# Mutations in a minibinder against a Fulvivirga DUF2807 domain-containing protein

Target, the DUF2807 domain-containing protein from Fulvivirga: MKTIYTLLLLIAASSFSFGQKTENRSVSDFSEIVMNTSGSIYLSQGNSYQVTVEGDEGEIENLITEVKGNRLVIKRKKSFPLHNVNSKVKINITLPKLETIDVSSSGKIHGQNKFTTDNLQIGISGSGKVELEAESKELDLSISGSGKMTISGTANKVSAQVSGSGHITSTDLETKECRVNISGSGGCEVNVTESLNASVSGSGSIKYKGNPGKVKTNTSGSGRVRKI

Starting minibinder: DEDEEEEDEELLRELMVRLKALMAQARQLAREIAEAAGGGGGDASPEEIKRLLRQLKHALRIIADVLDEMQEAYEELVERRRERAQ

Predicted structure:
């Protein structure tokens, strides 16, 4: 009895620091994450659904975390001026099965452990960032804009698409079959062992390592596909 | 007031840039589907076409979300202009 209260008091005390607060958010089950705000999400695969938010009390009060269907949507209230909001809010998320990540702003998602998945879709539409380690059958990666992705681990099939000036770094993602399409000035780096289909229109570049037995490339403009 | 109106206008411009990029991605996926279904002979499996369709569906959902954001931003801009005109 006393030991449990002492532990709970220590946990509560460690949550208090100079104006920062920690708040648990009650959410229903989800498998998709939609980040429509600045800040950082720290994302873990685990056996439960948990969402906690850390930051200034004002930022926390204006942060919306709600589930619509199976999508956890993270955004700010409209009445709060965006240019005055500091992007130091931290959001800790744990879920057992991740199917989709969508970042539509300058937000950042940092994977904390390896995600084992069948199909995972990761999209950035804007200037945000996603870092994740995955063991997956199929990965679909897309950037529209200037964002960045860093993906590591293993996959059977990868599809990567970049429109604009963004970049996908996946040299530490061992992939059997890979398809890459770039339009614009962005780039993609992949690690492929069996098959590569790579297309560039514009001035972007695709770099690949590995020794795939089947390689198909299409380039137009100043675009380049090359082995590293 | 004018700063907030200018912020709404900048948000609409940013959303338009995102929308154009997303539409370009959707068009590219549609071309790949057409190529896989019509030109490749035996190269494209039904599973490959299904995967391309999944990716196109995902891009279209993001486009719909951006359109919702644009509608909200436009409604805010109109409301601020009415308040300023009073």

All structures and binding effects described here are computed predictions, and none has been tested experimentally.

## Design 1: Glu7→Ser and Arg61→Tyr

In the binder's first helix, Glu7 hydrogen-bonds to target His83. In the second, Arg61 forms a salt bridge with target Glu32, close to the like-charged target Arg71. Changing them to serine and tyrosine lowers predicted affinity relative to the start, which remains the running best. No reliable binding pose emerges, and either lost interaction could be responsible.

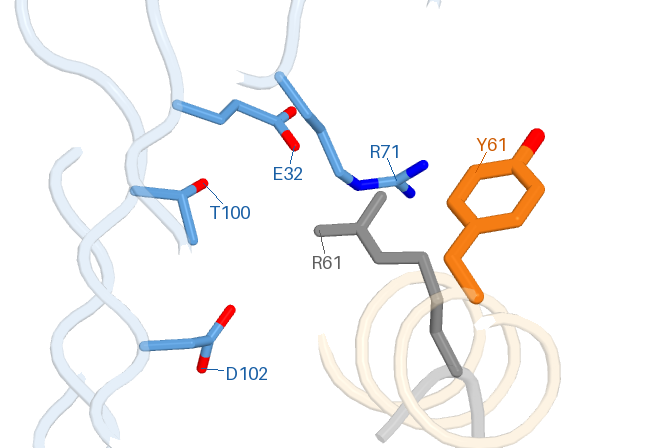
Arg61→Tyr, with the old side chain in gray, the new one in orange, and target Glu32, Arg71, Thr100 and Asp102 in blue. Here and below, any dashes link polar atoms that lie close in one sampled model; a bond that most other predictions lack is treated as absent in the text.

## Design 2: Arg54→Tyr

Tyrosine replaces binder Arg54, which reaches from the second helix to pair with target Glu138 and Asp140. The result is a poorer predicted binder that the model cannot place with confidence, and it is dropped. These acidic residues probably need a positive partner, which a neutral ring cannot supply.

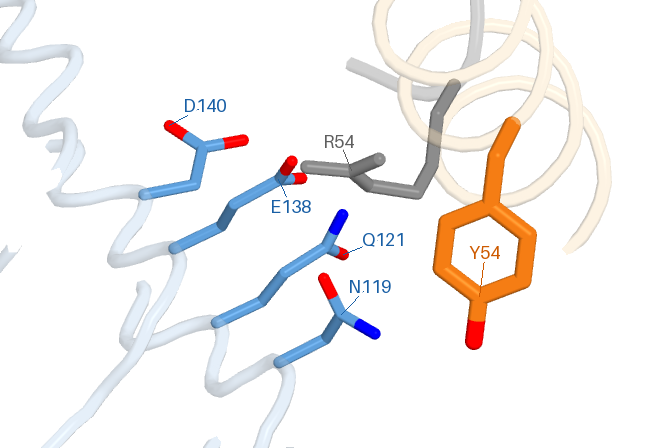
Arg54→Tyr beside target Asn119, Gln121, Glu138 and Asp140.

## Design 3: Glu32→Gln and Arg54→Gln

The binder's own Glu32, in the first helix, forms a salt bridge with target Arg179 and a hydrogen bond with Asn181. It becomes glutamine, as does binder Arg54, the partner of target Glu138 and Asp140. The predicted effect is negative, the pose is uncertain, and neither mutation is kept. Glutamine can still hydrogen-bond, which suggests that charge matters at one or both positions.

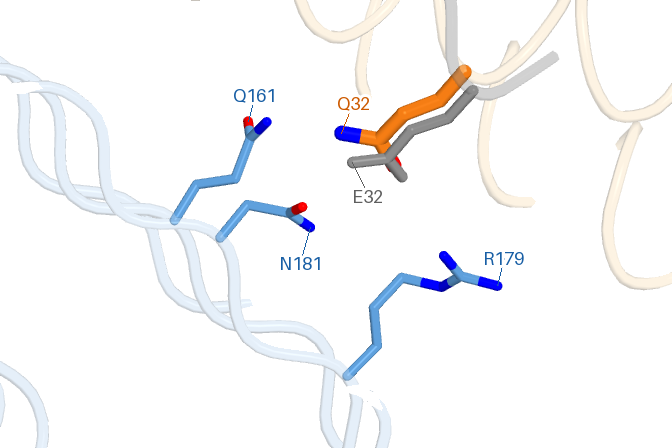
Binder Glu32→Gln beside target Gln161, Arg179 and Asn181.

## Design 4: Arg51→Trp and Arg61→Ile

Binder Arg51, in the second helix, pairs with target Glu138 and Asp140 and hydrogen-bonds to the target backbone at Leu139 and Lys157. Tryptophan replaces it, while isoleucine replaces Arg61 opposite target Glu32. By the model, this design is less likely to bind, and it is set aside. Its contacts are unresolved, but hydrophobic side chains plausibly leave the target's acidic groups without partners.

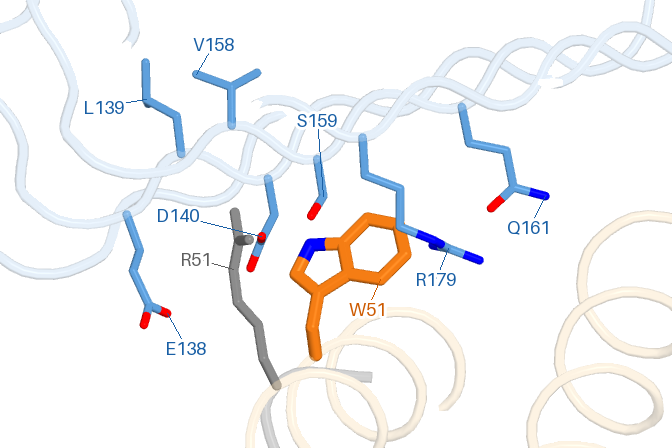
Arg51→Trp with target residues including Glu138, Leu139, Asp140 and Arg179.

## Design 5: Glu32→Thr and His58→Lys

Binder His58, in the second helix, hydrogen-bonds to target Asp102 and Gln121. It becomes lysine, and binder Glu32, the partner of target Arg179, becomes threonine. Together the mutations are predicted to be damaging, and the running best stands. With no dependable pose, the loss of the glutamate cannot be separated from the exchange of a ring for a flexible, charged chain.

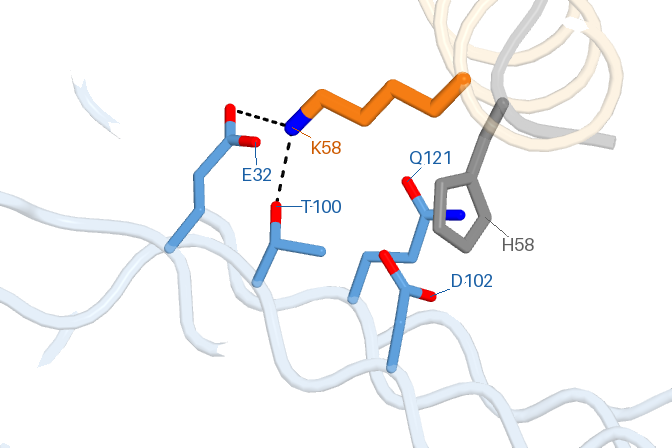
His58→Lys beside target Glu32, Thr100, Asp102 and Gln121.

## Design 6: His58→Glu

Here only binder His58 changes, with glutamate taking its place against target Asp102 and Gln121. Predicted affinity is lower, so the mutation is discarded. The model settles on no clear arrangement. Repulsion from Asp102 is a reasonable explanation, as is the loss of ring packing against Gln121.

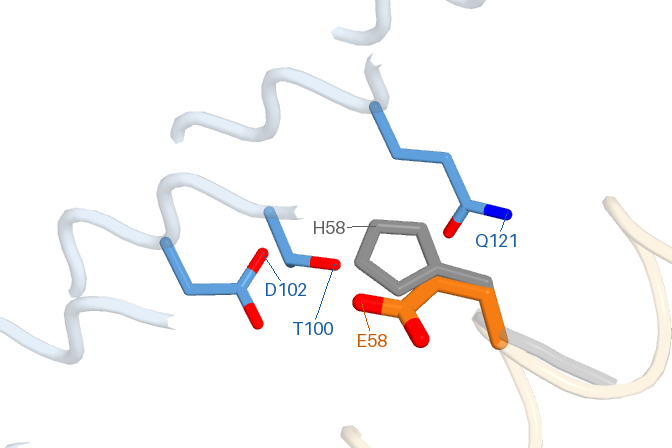
His58→Glu, laid onto the earlier design's pose, with target Thr100, Asp102 and Gln121.

## Design 7: Leu29→Glu

Binder Leu29, in the first helix, rests against target Gln161. Glutamate here makes a poorer predicted binder with no trustworthy pose, and the starting design is still the running best. Burying a carboxylate costs it favorable contact with water, which may explain the preference for leucine.

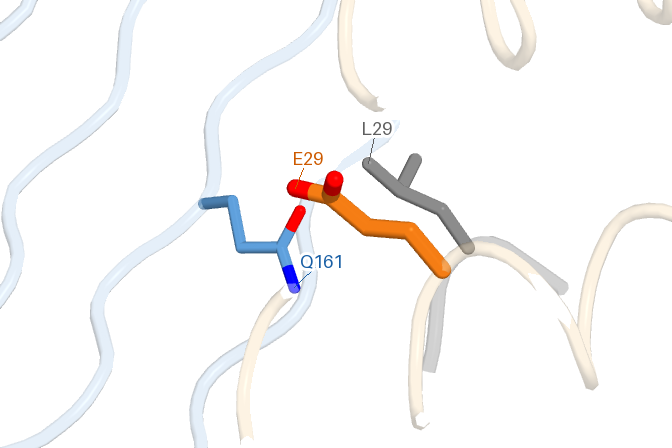
Leu29→Glu beside target Gln161.

## Design 8: Glu76→Asp

Late in the second helix, binder Glu76 only grazes target Lys78. Shortening it to aspartate leaves predicted affinity about the same. Asp76 forms a salt bridge with Lys78, but such pairs often add little where water competes for the charges. The mutation is not carried forward.

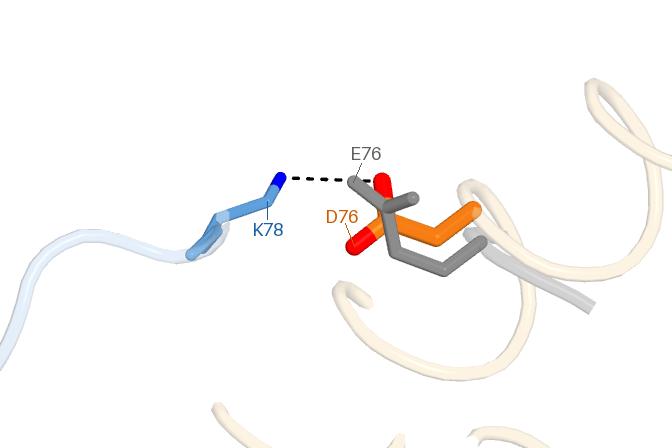
Glu76→Asp beside target Lys78.

## Design 9: His58→Phe

Phenylalanine replaces binder His58, the hydrogen-bonding partner of target Asp102 and Gln121. Predicted affinity is higher, and this design becomes the running best.

Phe58 lies against target Asp102, Gln121, Ile122 and Gly123, all in strands. Glycine has no side chain, so Gly123 probably leaves a shallow hollow that a flat, nonpolar ring covers well. That reading also fits the results with lysine and glutamate. Elsewhere, binder Gln25 gains a hydrogen bond to target Ser163, while binder Arg51 loses its salt bridge to target Glu138 and binder Glu69 its hydrogen bond to target Asn36.

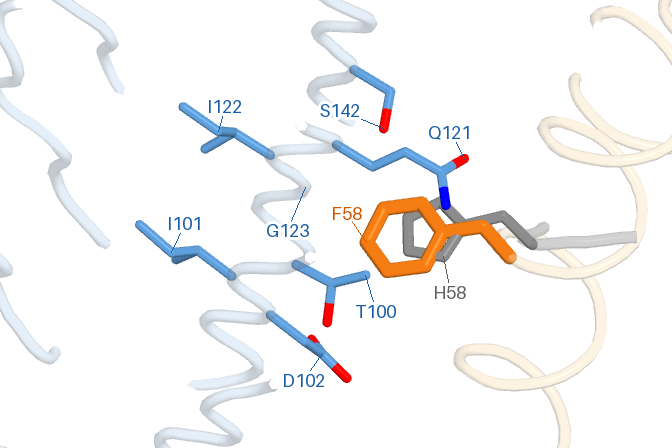
His58→Phe with target residues including Asp102, Gln121, Ile122 and Gly123.

## Design 10: Asp65→Asn

Binder Asp65, in the second helix, pairs with target Arg71 but also sits near the negative charge of target Asp102. Asparagine is predicted to be tolerated, with no clear gain over the Phe58 design. Asn65 hydrogen-bonds to target Asn36 and Ser104. These bonds and the relief of repulsion may roughly offset the lost salt bridge. The running best is unchanged.

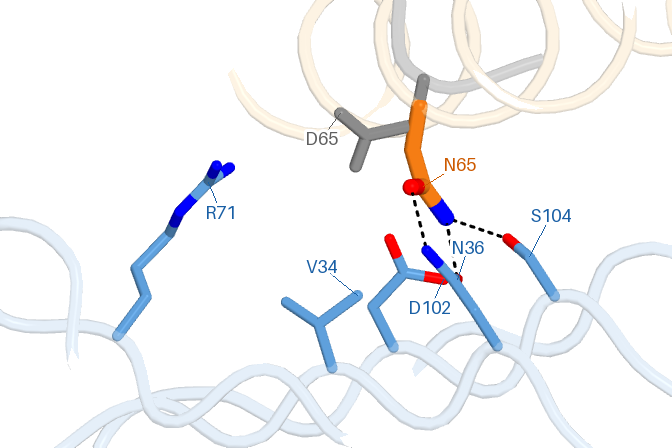
Asp65→Asn beside target Val34, Asn36, Arg71, Asp102 and Ser104.

## Design 11: Leu22→Asn and Arg51→Ser

Binder Leu22, in the first helix, covers target Ser125 and Ser144, while Arg51 holds target Asp140 and the neighboring backbone. Replacing them with asparagine and serine has a strongly negative predicted effect, and both are rejected. No convincing complex is modeled. Weakening the hold of both helices at once may account for the size of the drop.

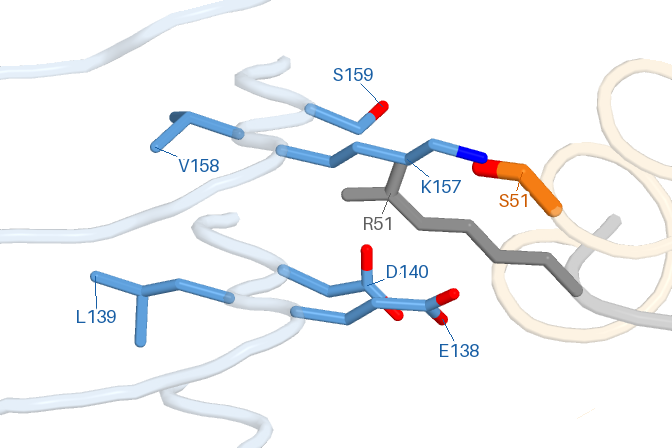
Arg51→Ser with target residues including Glu138, Leu139, Asp140 and Lys157.

## Design 12: Arg54→Tyr

Tyrosine again replaces binder Arg54, now in the presence of Phe58. The arginine lies along target Asn119 and Gln121 and pairs with Glu138 and Asp140. Predicted affinity is far lower, the pose is again unresolved, and arginine stays. The packing of Phe58 apparently cannot make up for the missing charge pairing.

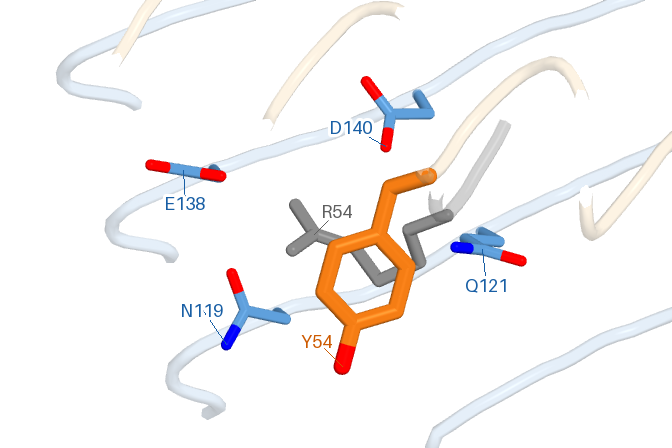
Arg54→Tyr with target Asn119, Gln121, Glu138 and Asp140.

## Design 13: Arg51→Ser and Val66→Ile

Serine replaces binder Arg51 opposite target Asp140, and isoleucine replaces Val66, a second-helix residue with no consistent target contact. By the model, the design is less likely to bind, and it is not retained.

Ser51 only brushes target Glu138 and Asp140, and Ile66 scarcely reaches target Ser125. Binder Leu22 loses contact with Ser125, and binder Gln55 loses its hydrogen bond to Asp140. Removing the long, charged arginine is the likelier cause, although neither mutation is tested alone.

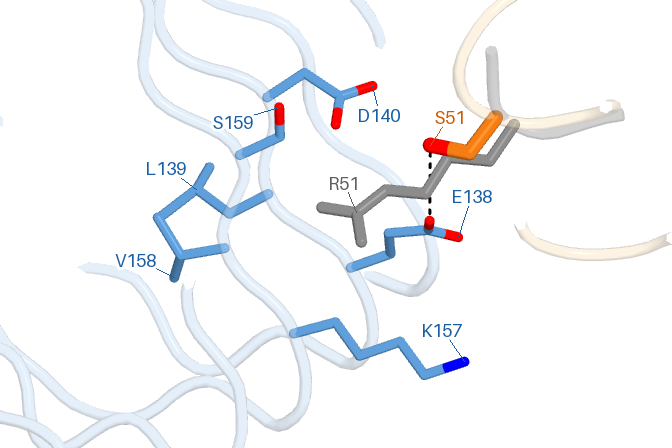
Arg51→Ser near target Glu138, Asp140, Lys157 and Ser159.

## Design 14: Ala21→Leu

Binder Ala21, in the first helix, touches target Ser144. Leucine here gives a better predicted binder, and it joins Phe58 in the running best. Leu21 keeps the Ser144 contact and extends to target Ser163, probably covering surface that a methyl group cannot reach. Binder Arg51 also regains its salt bridge with target Glu138, while losing its hydrogen bond to the backbone of target Lys157.

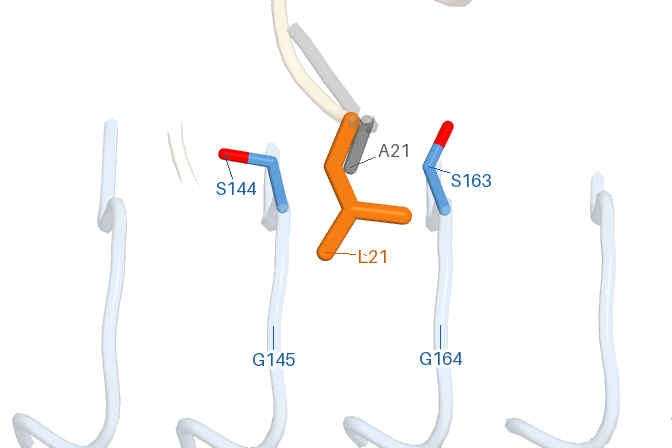
Ala21→Leu beside target Ser144, Gly145, Ser163 and Gly164.

## Design 15: Met16→Ala

Binder Met16, in the first helix, makes no persistent contact with the target. Trimming it to alanine has an essentially neutral predicted effect. Ala16 likewise stays clear of the target, which probably explains the result, although binder Arg54 picks up a hydrogen bond to target Asn119. The running best keeps methionine.

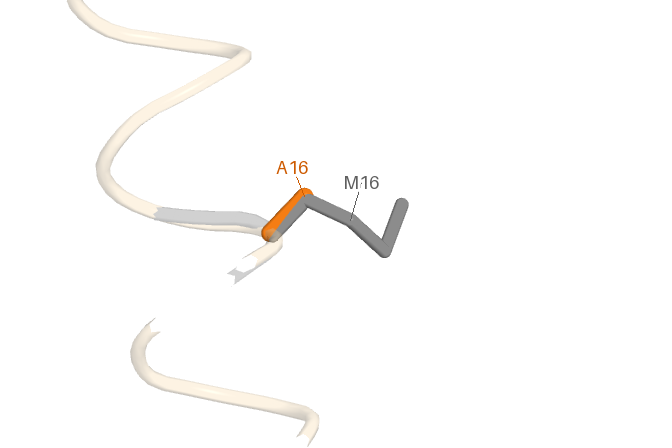
Met16→Ala, with no target residue close enough to be drawn.

## Design 16: Leu21→Ile and Glu32→Asp

Binder Leu21, against target Ser144 and Ser163, becomes isoleucine. Binder Glu32, bonded to target Arg179 and Asn181, becomes aspartate. The combination is predicted to be damaging and is dropped. Ile21 touches the same serines, whereas Asp32 has no lasting target contact. Aspartate therefore seems too short for this position, though a cost from isoleucine's different branching cannot be excluded.

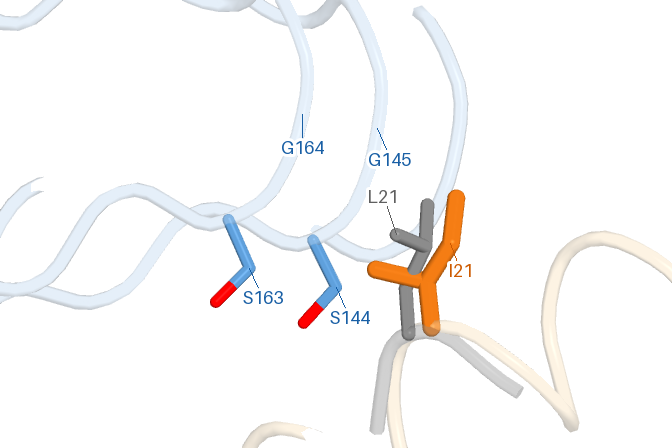
Leu21→Ile beside target Ser144, Gly145, Ser163 and Gly164.

## Design 17: Leu11→Tyr and Asp65→Asn

Binder Leu11, early in the first helix, touches Leu82 in a target loop. It becomes tyrosine, while binder Asp65, near target Arg71 and Asp102, becomes asparagine. The predicted effect is positive, and both mutations enter the running best.

Tyr11 lies against target Phe80 and Pro81, and binder Asp8 and Leu12 now also meet Phe80. Asn65 hydrogen-bonds to target Asn36, Asp102 and Ser104, turning a like-charged neighbor into a partner. Because Asp65→Asn alone makes little difference in design 10, aromatic packing against the loop may drive the gain. However, Tyr11 is never tested alone and the background now includes Leu21, so the mutations may act together.

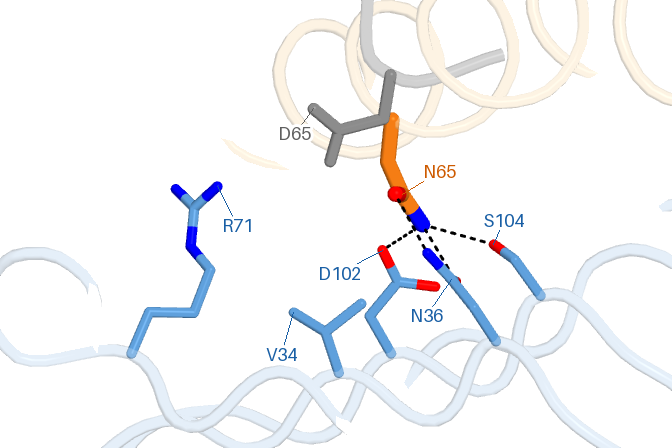
Asp65→Asn with target Val34, Asn36, Arg71, Asp102 and Ser104.

## The final design

Design 17 is the best overall, with far higher predicted affinity than the start and a confidently modeled interface. It carries Leu11→Tyr, Ala21→Leu, His58→Phe and Asp65→Asn.

Final sequence: DEDEEEEDEEYLRELMVRLKLLMAQARQLAREIAEAAGGGGGDASPEEIKRLLRQLKFALRIIANVLDEMQEAYEELVERRRERAQ

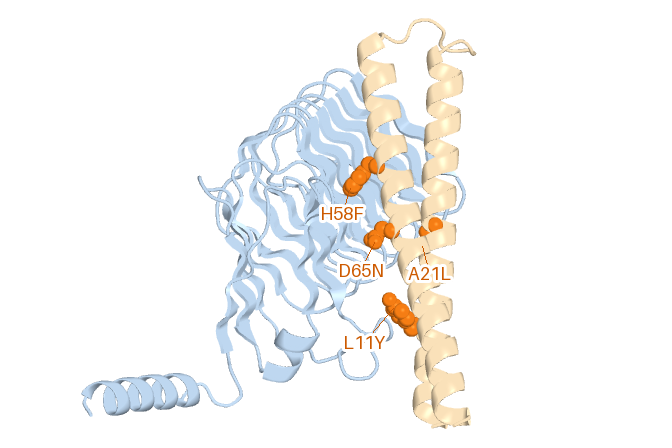
The whole final complex, with the target in pale blue, the binder in pale orange and the side chains that differ from the start as orange spheres.

## What this target wants from a binder

The predictions favor nonpolar side chains over the target's small residues: a phenyl ring at binder position 58 against target Gly123 and its neighbors, and leucine at 21 against target Ser144 and Ser163. Leucine is also preferred to glutamate at 29. Support for binder Leu22, for Tyr11 against the target's Phe80 loop and for a neutral amide at 65 comes from paired mutations and is less certain.

Around this packing, the model favors long, complementary charges. The clearest case is binder Arg54, facing target Glu138 and Asp140. Paired mutations also argue for keeping binder Arg51 at that acidic patch, binder Arg61 opposite target Glu32, and binder Glu32 opposite target Arg179.

The changes to avoid, by these predictions, are neutralizing or shortening those charged side chains and placing a negative charge at binder position 29 or 58. An added salt bridge, as at position 76, does not by itself ensure higher predicted affinity.